Biochemist: The target is a bacterial DUF433 domain-containing protein: MGNNLITISPEIMGGTPVFGGTRVPVQTLFEYLEAGDTIDDFLDGFPTVTREQVVAVLETAKVRVLTEVR

The starting nanobody, numbered sequentially along its chain, is: EVQLVESGGGLVQPGGSLRLSCAASGFTFRRHIAIHWVRRAPGKGEELVARIGFRDGETYYADSVKGRFTISADISKNTAYLQMNSLRVEDTAVYYCARGYPIYYYSDYSYYIHHWGQGTLVTVSS

Here is the predicted structure of the unmutated complex.
């Protein structure tokens, strides 16, 4: 029902933020992109994550950067 | 289509050597992946034998094989190798080549493996 884009639970990777419905840390996406890999490279390695989830996380980060106000 | 095809297995006497090959197709050896050699002996679980990562060339060896086995790769041939020297009876197993992706959390990482070859049998006996 409600789609949790990011799940934080002590039962999953010790509370590391993961993509909802997966055990894939959100940090992993950023490490791939920072290393010069593509979104497709990431999705090939972690098929339980959808492109929609990746784009949504990136949109969240973009909004925060563009609206960095207190 | 991602494929990994192992070859080079066979029958060898204790103290002998073999070189296994893992020919990859459907992807290239890029910095975000690692190639693993995993073995399964009769009646035993899986054991990670060796790994080579292409981000930094980092290698890993199980203590049981360290000093005797060497993992390498020829990127131009899209092929990984496992040189096995000083073979022992306990090295008898089916050896699988596998492709893994690093999964990162905090300041650490591990590998998620989702593509496996069909395996090649190595038998060490007198």
């Amino acid at each position: 029902m409600g789609n949790n884009l990011i799940t934080i639970s002590p039962e999953i990777m010790g509370g590391t933020p993961v993509f909802g419905g997966t055990r894939v840390p959100v940090q992993t996406l950023f490490e791939y992109l920072e290393a010069g890999d593509t979104i497709d490279d990431f999705l090939d390695g972690f098929p339980t994550v959808t492109r929609e989830q990746v784009v949504a996380v990136l949109e969240t980060a973009k909004v925060r950067v563009l609206t960095e106000v207190r | 289509e991602v494929q990994l095809v192992e070859s080079g297995g066979g029958l060898v006497q204790p103290g002998g050597s073999l070189r296994l090959s893992c020919a990859a197709s459907g992807f290239t050896f890029r910095r975000h992946i690692a190639i693993h050699w995993v073995r399964r002996a009769p009646g035993k679980g899986e054991e990670l034998v060796a790994r080579i990562g292409f981000r930094d060339g980092e290698t890993y060896y199980a203590d049981s094989v360290k000093g005797r086995f060497t993992i390498s790769a020829d990127i131009s041939k899209n092929t990984a190798y496992l040189q096995m020297n000083s073979l022992r009876v306990e090295d008898t197993a089916v050896y699988y080549c596998a492709r893994g992706y690093p999964i990162y959390y905090y300041s650490d990482y591990s590998y998620y493996i989702h593509h496996w070859g069909q395996g090649t049998l190595v038998t060490v006996s007198s």

Structural biologist: Every structure and binding outcome here is a computed prediction, not a measurement.

Biochemist: The binder's Y106, in CDR3, rests against target T16 and makes a backbone hydrogen bond to Q27. Does Y106→G push predicted affinity up or down?

Structural biologist: Up, so this candidate becomes the current lead. Glycine keeps the backbone bond and gives up T16, suggesting the ring costs more to accommodate than it contributes.

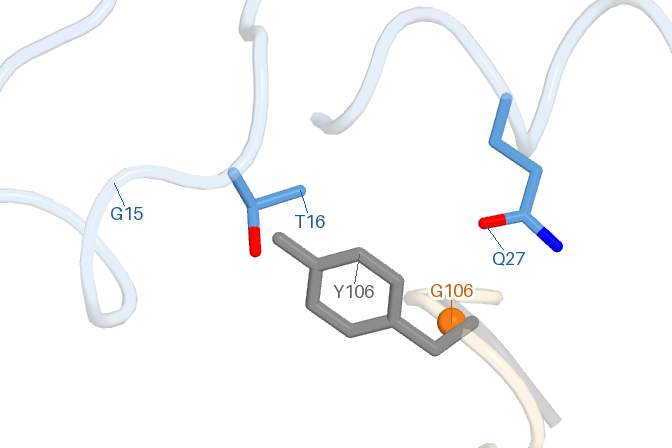
Y106→G near target G15, T16 and Q27, with the old side chain gray, the new one orange and target residues blue. The close-ups each come from a single predicted structure, whose polar contacts are dashed; the text follows the consensus of the predictions, so the two can differ.

Biochemist: Y104, also in CDR3, lies against the target's helical T28, E31 and Y32, with a backbone hydrogen bond to T28. Is Y104→V a predicted gain-of-binding variant?

Structural biologist: No, it loses modelled binding and has no reliable placement. Valine may be too short to cover that helix.

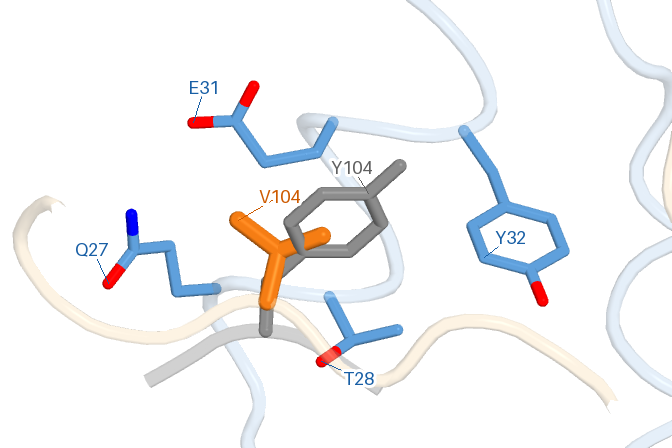
Y104→V beside target Q27, T28, E31 and Y32.

Biochemist: Its neighbor I103 nestles against target P25 and F46. Does I103→S improve predicted recognition?

Structural biologist: No, it worsens sharply. The binding geometry is uncertain, but small, polar serine probably leaves that hydrophobic patch uncovered.

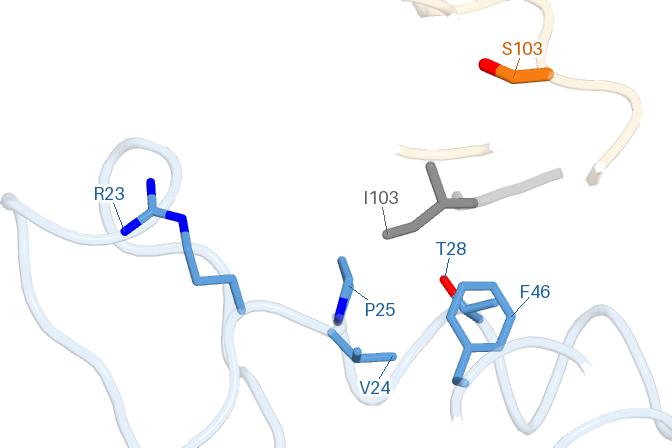
I103→S, laid onto the earlier design's pose, near target P25, T28 and F46.

Biochemist: In CDR1, the binder's H32 touches target Y32, D37 and D41. What consequence does H32→L have?

Structural biologist: Predicted binding becomes much weaker, with no dependable pose. Leucine's side chain cannot hydrogen-bond, which may make it a poor neighbor for the aspartates.

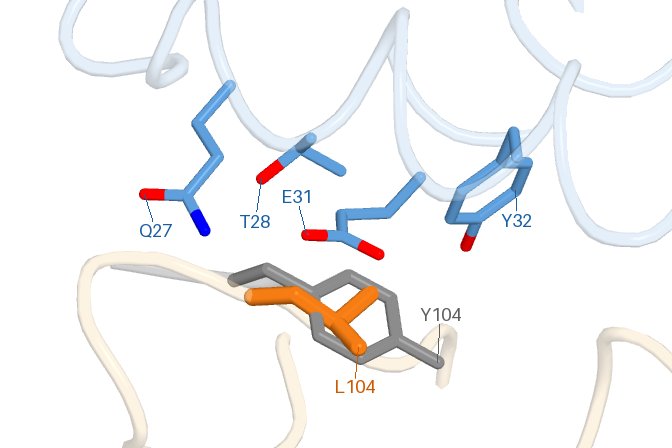
Y104→L beside target Q27, T28, E31 and Y32.

Biochemist: Before going further, Y104→L is the candidate that comes just ahead of that histidine swap. It removes the binder's ring from target T28, E31 and Y32. Does modelled affinity rise or fall?

Structural biologist: It falls steeply, and the binder's position is uncertain. As with H32→L, hydrophobicity alone apparently cannot replace a ring.

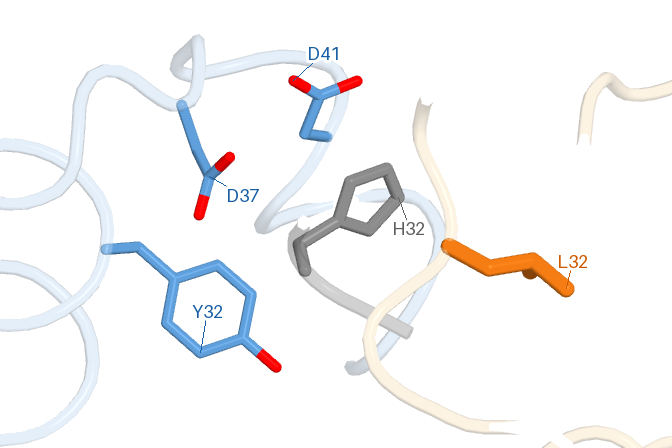
H32→L, laid onto the earlier design's pose, near target Y32, D37 and D41.

Biochemist: Y105 in CDR3 leans on M13 in a target loop. Should Y105→D count as a predicted gain?

Structural biologist: No, as a loss. Aspartate still touches M13 and adds a hydrogen bond to target T16, but binder H32 leaves target D37, and binder R99 loses its salt bridge to target D44. Those losses may outweigh the new bond.

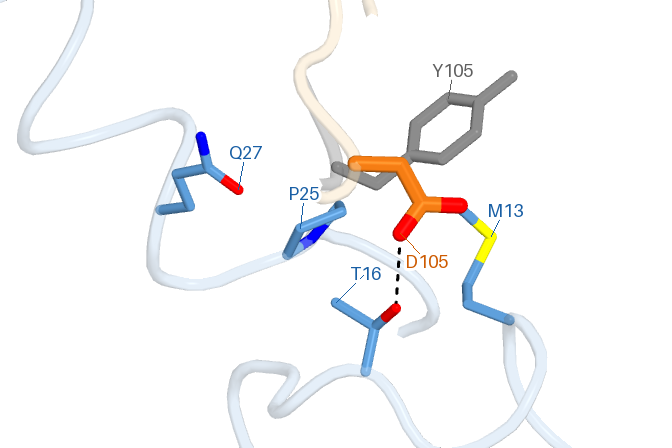
Y105→D among target M13, T16, P25 and Q27.

Biochemist: R31 in CDR1 hydrogen-bonds to the backbone of target A35. Does R31→F confer better recognition?

Structural biologist: No, predicted recognition worsens. Phenylalanine finds no lasting contact, probably because it offers nothing to the nearby polar groups.

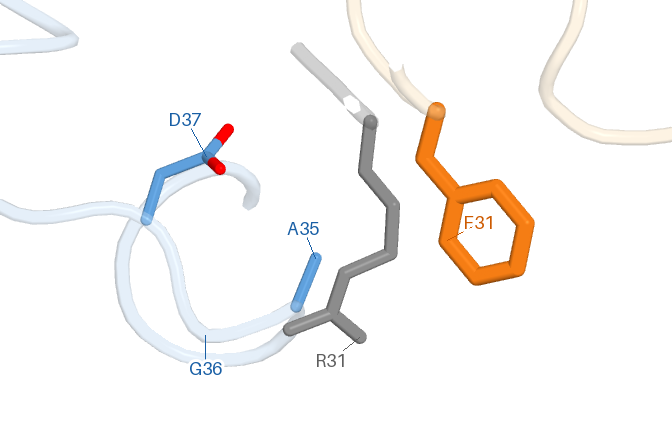
R31→F near target A35, G36 and D37.

Biochemist: P102 in CDR3 sits against target Y32 and hydrogen-bonds to it through the backbone. What does P102→D do?

Structural biologist: Computed binding becomes far weaker, and no trustworthy arrangement emerges. Burying a charge against that aromatic ring is probably costly.

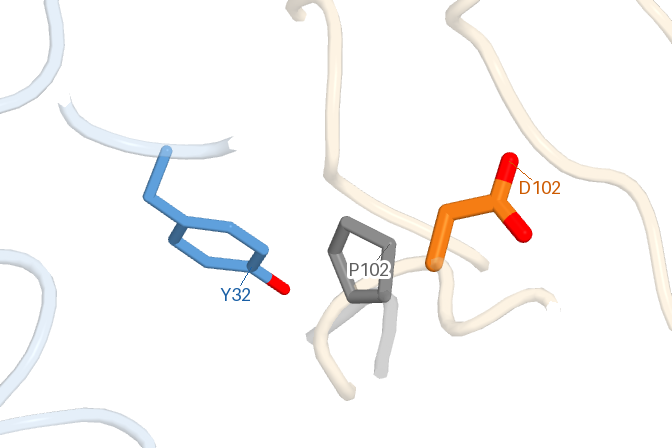
P102→D beside target Y32.

Biochemist: Back at binder R31, with its bond to the target's A35 backbone, which way does R31→N move predicted affinity?

Structural biologist: Neither way, it seems, so the current lead keeps arginine. Asparagine touches target D37 and hydrogen-bonds to D41, plausibly trading one polar interaction for another.

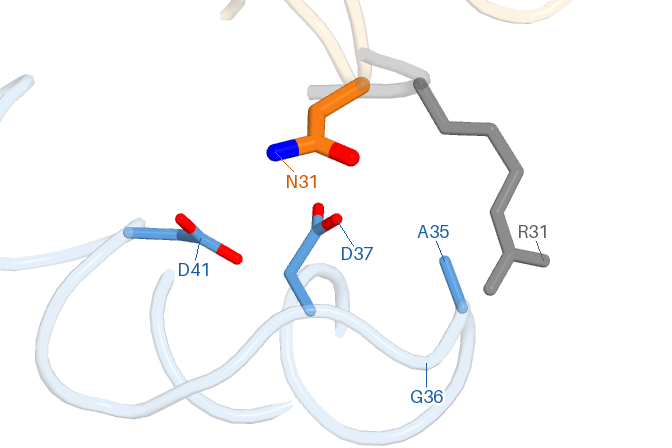
R31→N near target A35, D37 and D41.

Biochemist: Y101 in CDR3 contacts target Y32, D44, G45 and F46, and hydrogen-bonds to D44. Is Y101→V a gain-of-binding swap?

Structural biologist: Yes, it gains predicted binding and joins G106 in the current lead. Valine touches only G45 and F46, and binder H32 loses target D37. The contacts don't explain the gain, though a compact side chain may fit more easily.

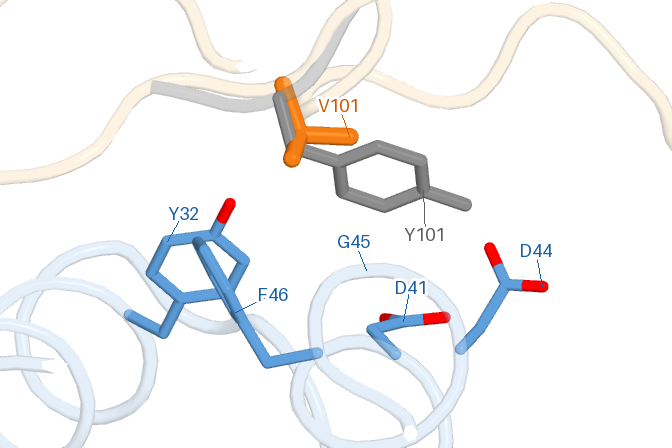
Y101→V among target Y32, D44, G45 and F46.

Biochemist: Binder I103 covers target P25 and F46. Does I103→T improve recognition?

Structural biologist: No, modelled recognition is far worse, with no convincing pose. Threonine branches like isoleucine but is smaller and polar, so hydrophobic bulk seems to matter here.

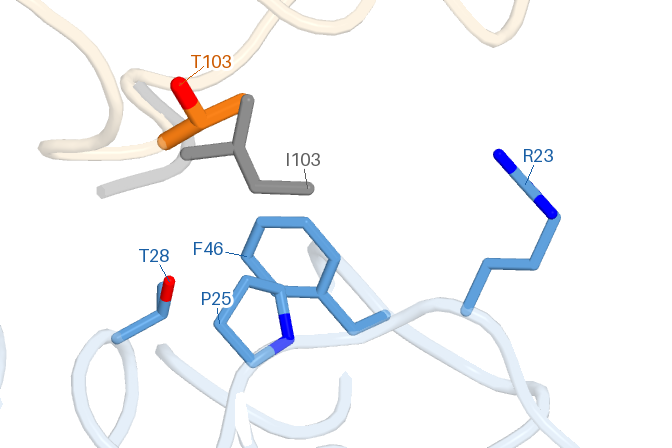
I103→T near target P25, T28 and F46.

Biochemist: Further along CDR3, Y112 also meets target F46. What follows from Y112→F?

Structural biologist: Predicted binding is essentially unchanged, and tyrosine stays. Phenylalanine keeps that contact, suggesting the hydroxyl is dispensable.

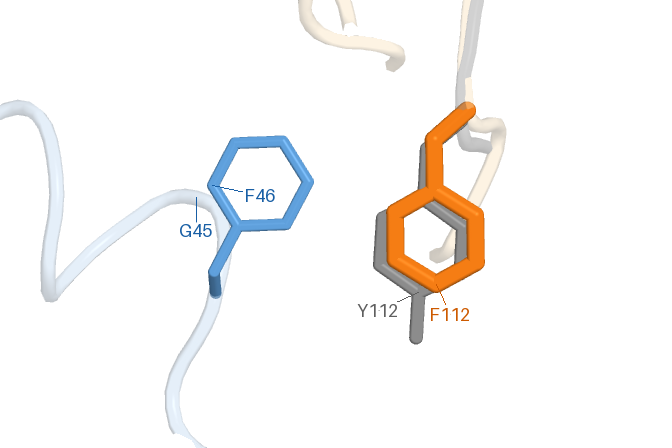
Y112→F beside target G45 and F46.

Biochemist: Binder Y104 spans target T28, E31 and Y32. Does Y104→S send expected affinity up or down?

Structural biologist: Far down. Serine holds no persistent contact. Binder I103 takes over the backbone bond to T28, binder Y105 moves from target M13 to E31, and binder G106 loses its bond to target Q27. The loop seems to rearrange without the ring.

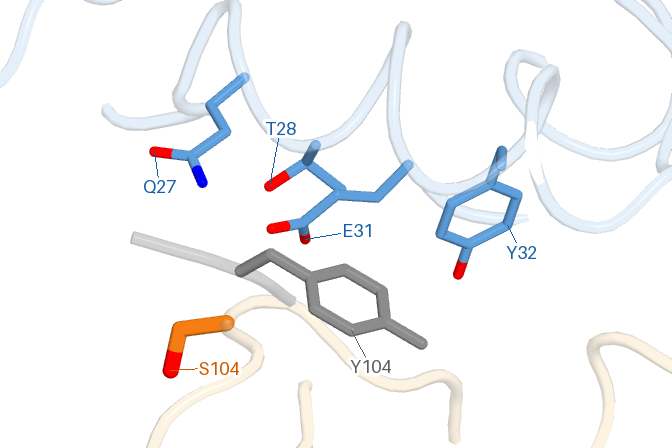
Y104→S beside target Q27, T28, E31 and Y32.

Biochemist: Y104→G removes that same helix-facing side chain entirely. Does this candidate gain binding?

Structural biologist: No, the predicted loss is large. Glycine retains the backbone bond to target T28 and binder Y105 picks up target T16, but binder G106 again lets go of target Q27. The backbone bond alone appears insufficient.

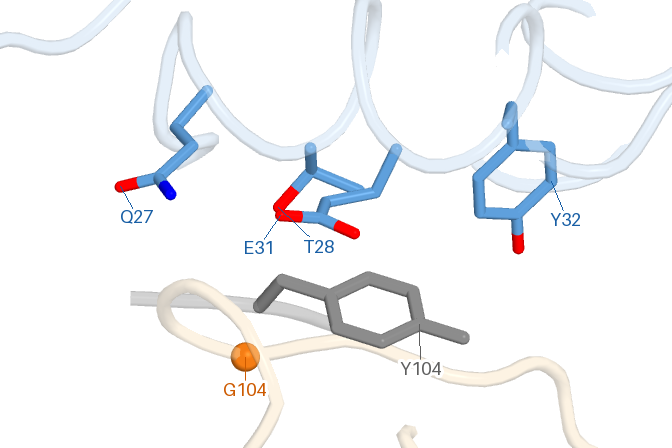
Y104→G beside target Q27, T28, E31 and Y32.

Biochemist: Y104→W offers a larger ring where tyrosine meets target T28, E31 and Y32. Does recognition improve?

Structural biologist: No, predicted recognition is about the same, so tyrosine remains. Tryptophan preserves those contacts and the backbone bond, and also reaches target Q27. A broad aromatic face is probably what both supply.

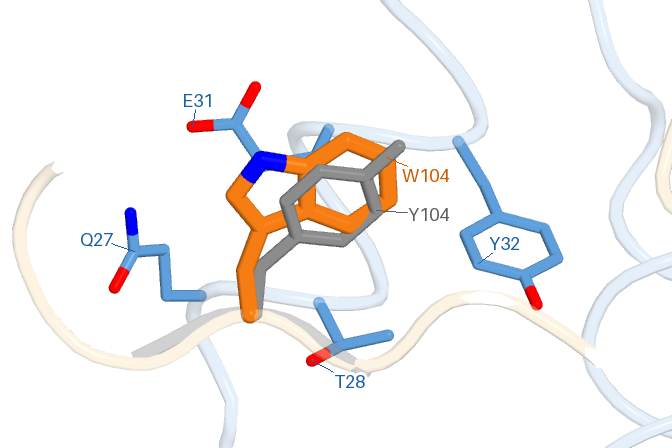
Y104→W beside target Q27, T28, E31 and Y32.

Biochemist: Binder P102 has its contact and backbone bond with target Y32. What effect does P102→L have?

Structural biologist: Predicted binding becomes stronger, making this the current lead. Leucine keeps both interactions. Binder R30 now touches target D41, binder R31 trades target A35 for D37, and R55 in CDR2 loses its salt bridge to D37. Leucine may suit the ring better, though those shifts could also contribute.

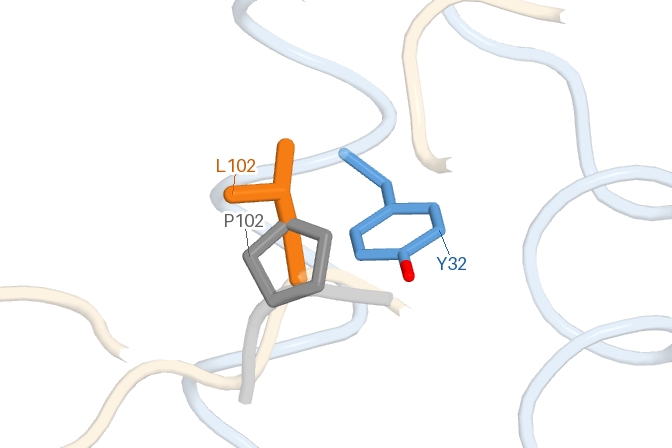
P102→L beside target Y32.

Biochemist: Which candidate is best overall?

Structural biologist: The one combining Y101→V, P102→L and Y106→G. Its predicted binding is far better than the starting design's, with moderate confidence in the interface: EVQLVESGGGLVQPGGSLRLSCAASGFTFRRHIAIHWVRRAPGKGEELVARIGFRDGETYYADSVKGRFTISADISKNTAYLQMNSLRVEDTAVYYCARGVLIYYGSDYSYYIHHWGQGTLVTVSS

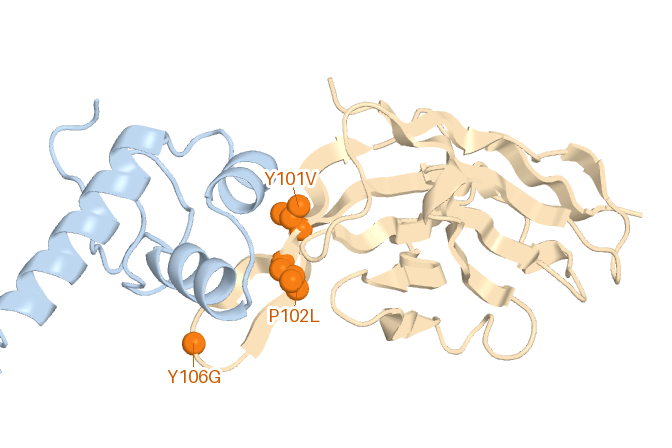
The whole final complex, with the target pale blue, the binder pale orange and side chains that differ from the start as orange spheres.

Biochemist: What does this target want from a binder?

Structural biologist: The predictions favor a largely hydrophobic CDR3 stretch: compact valine at 101 against target G45 and F46, leucine at 102 against target Y32, isoleucine at 103 over target P25 and F46, and tyrosine or tryptophan at 104 across the helix. They prefer tyrosine to aspartate at 105, beside target M13, and glycine to tyrosine at 106. Backbone hydrogen bonds to target Q27, T28 and Y32 appear to secure this stretch.

Around it, they favor polar or positive partners for the target's aspartates. In the best model, binder R30, R31 and R99 form salt bridges with target D41, D37 and D44 respectively, and binder H32 hydrogen-bonds to D44 and the D41 backbone. They argue against purely hydrophobic replacements at binder positions 31 and 32, aspartate at 102 or 105, small polar residues at 103, and losing the aromatic ring at 104.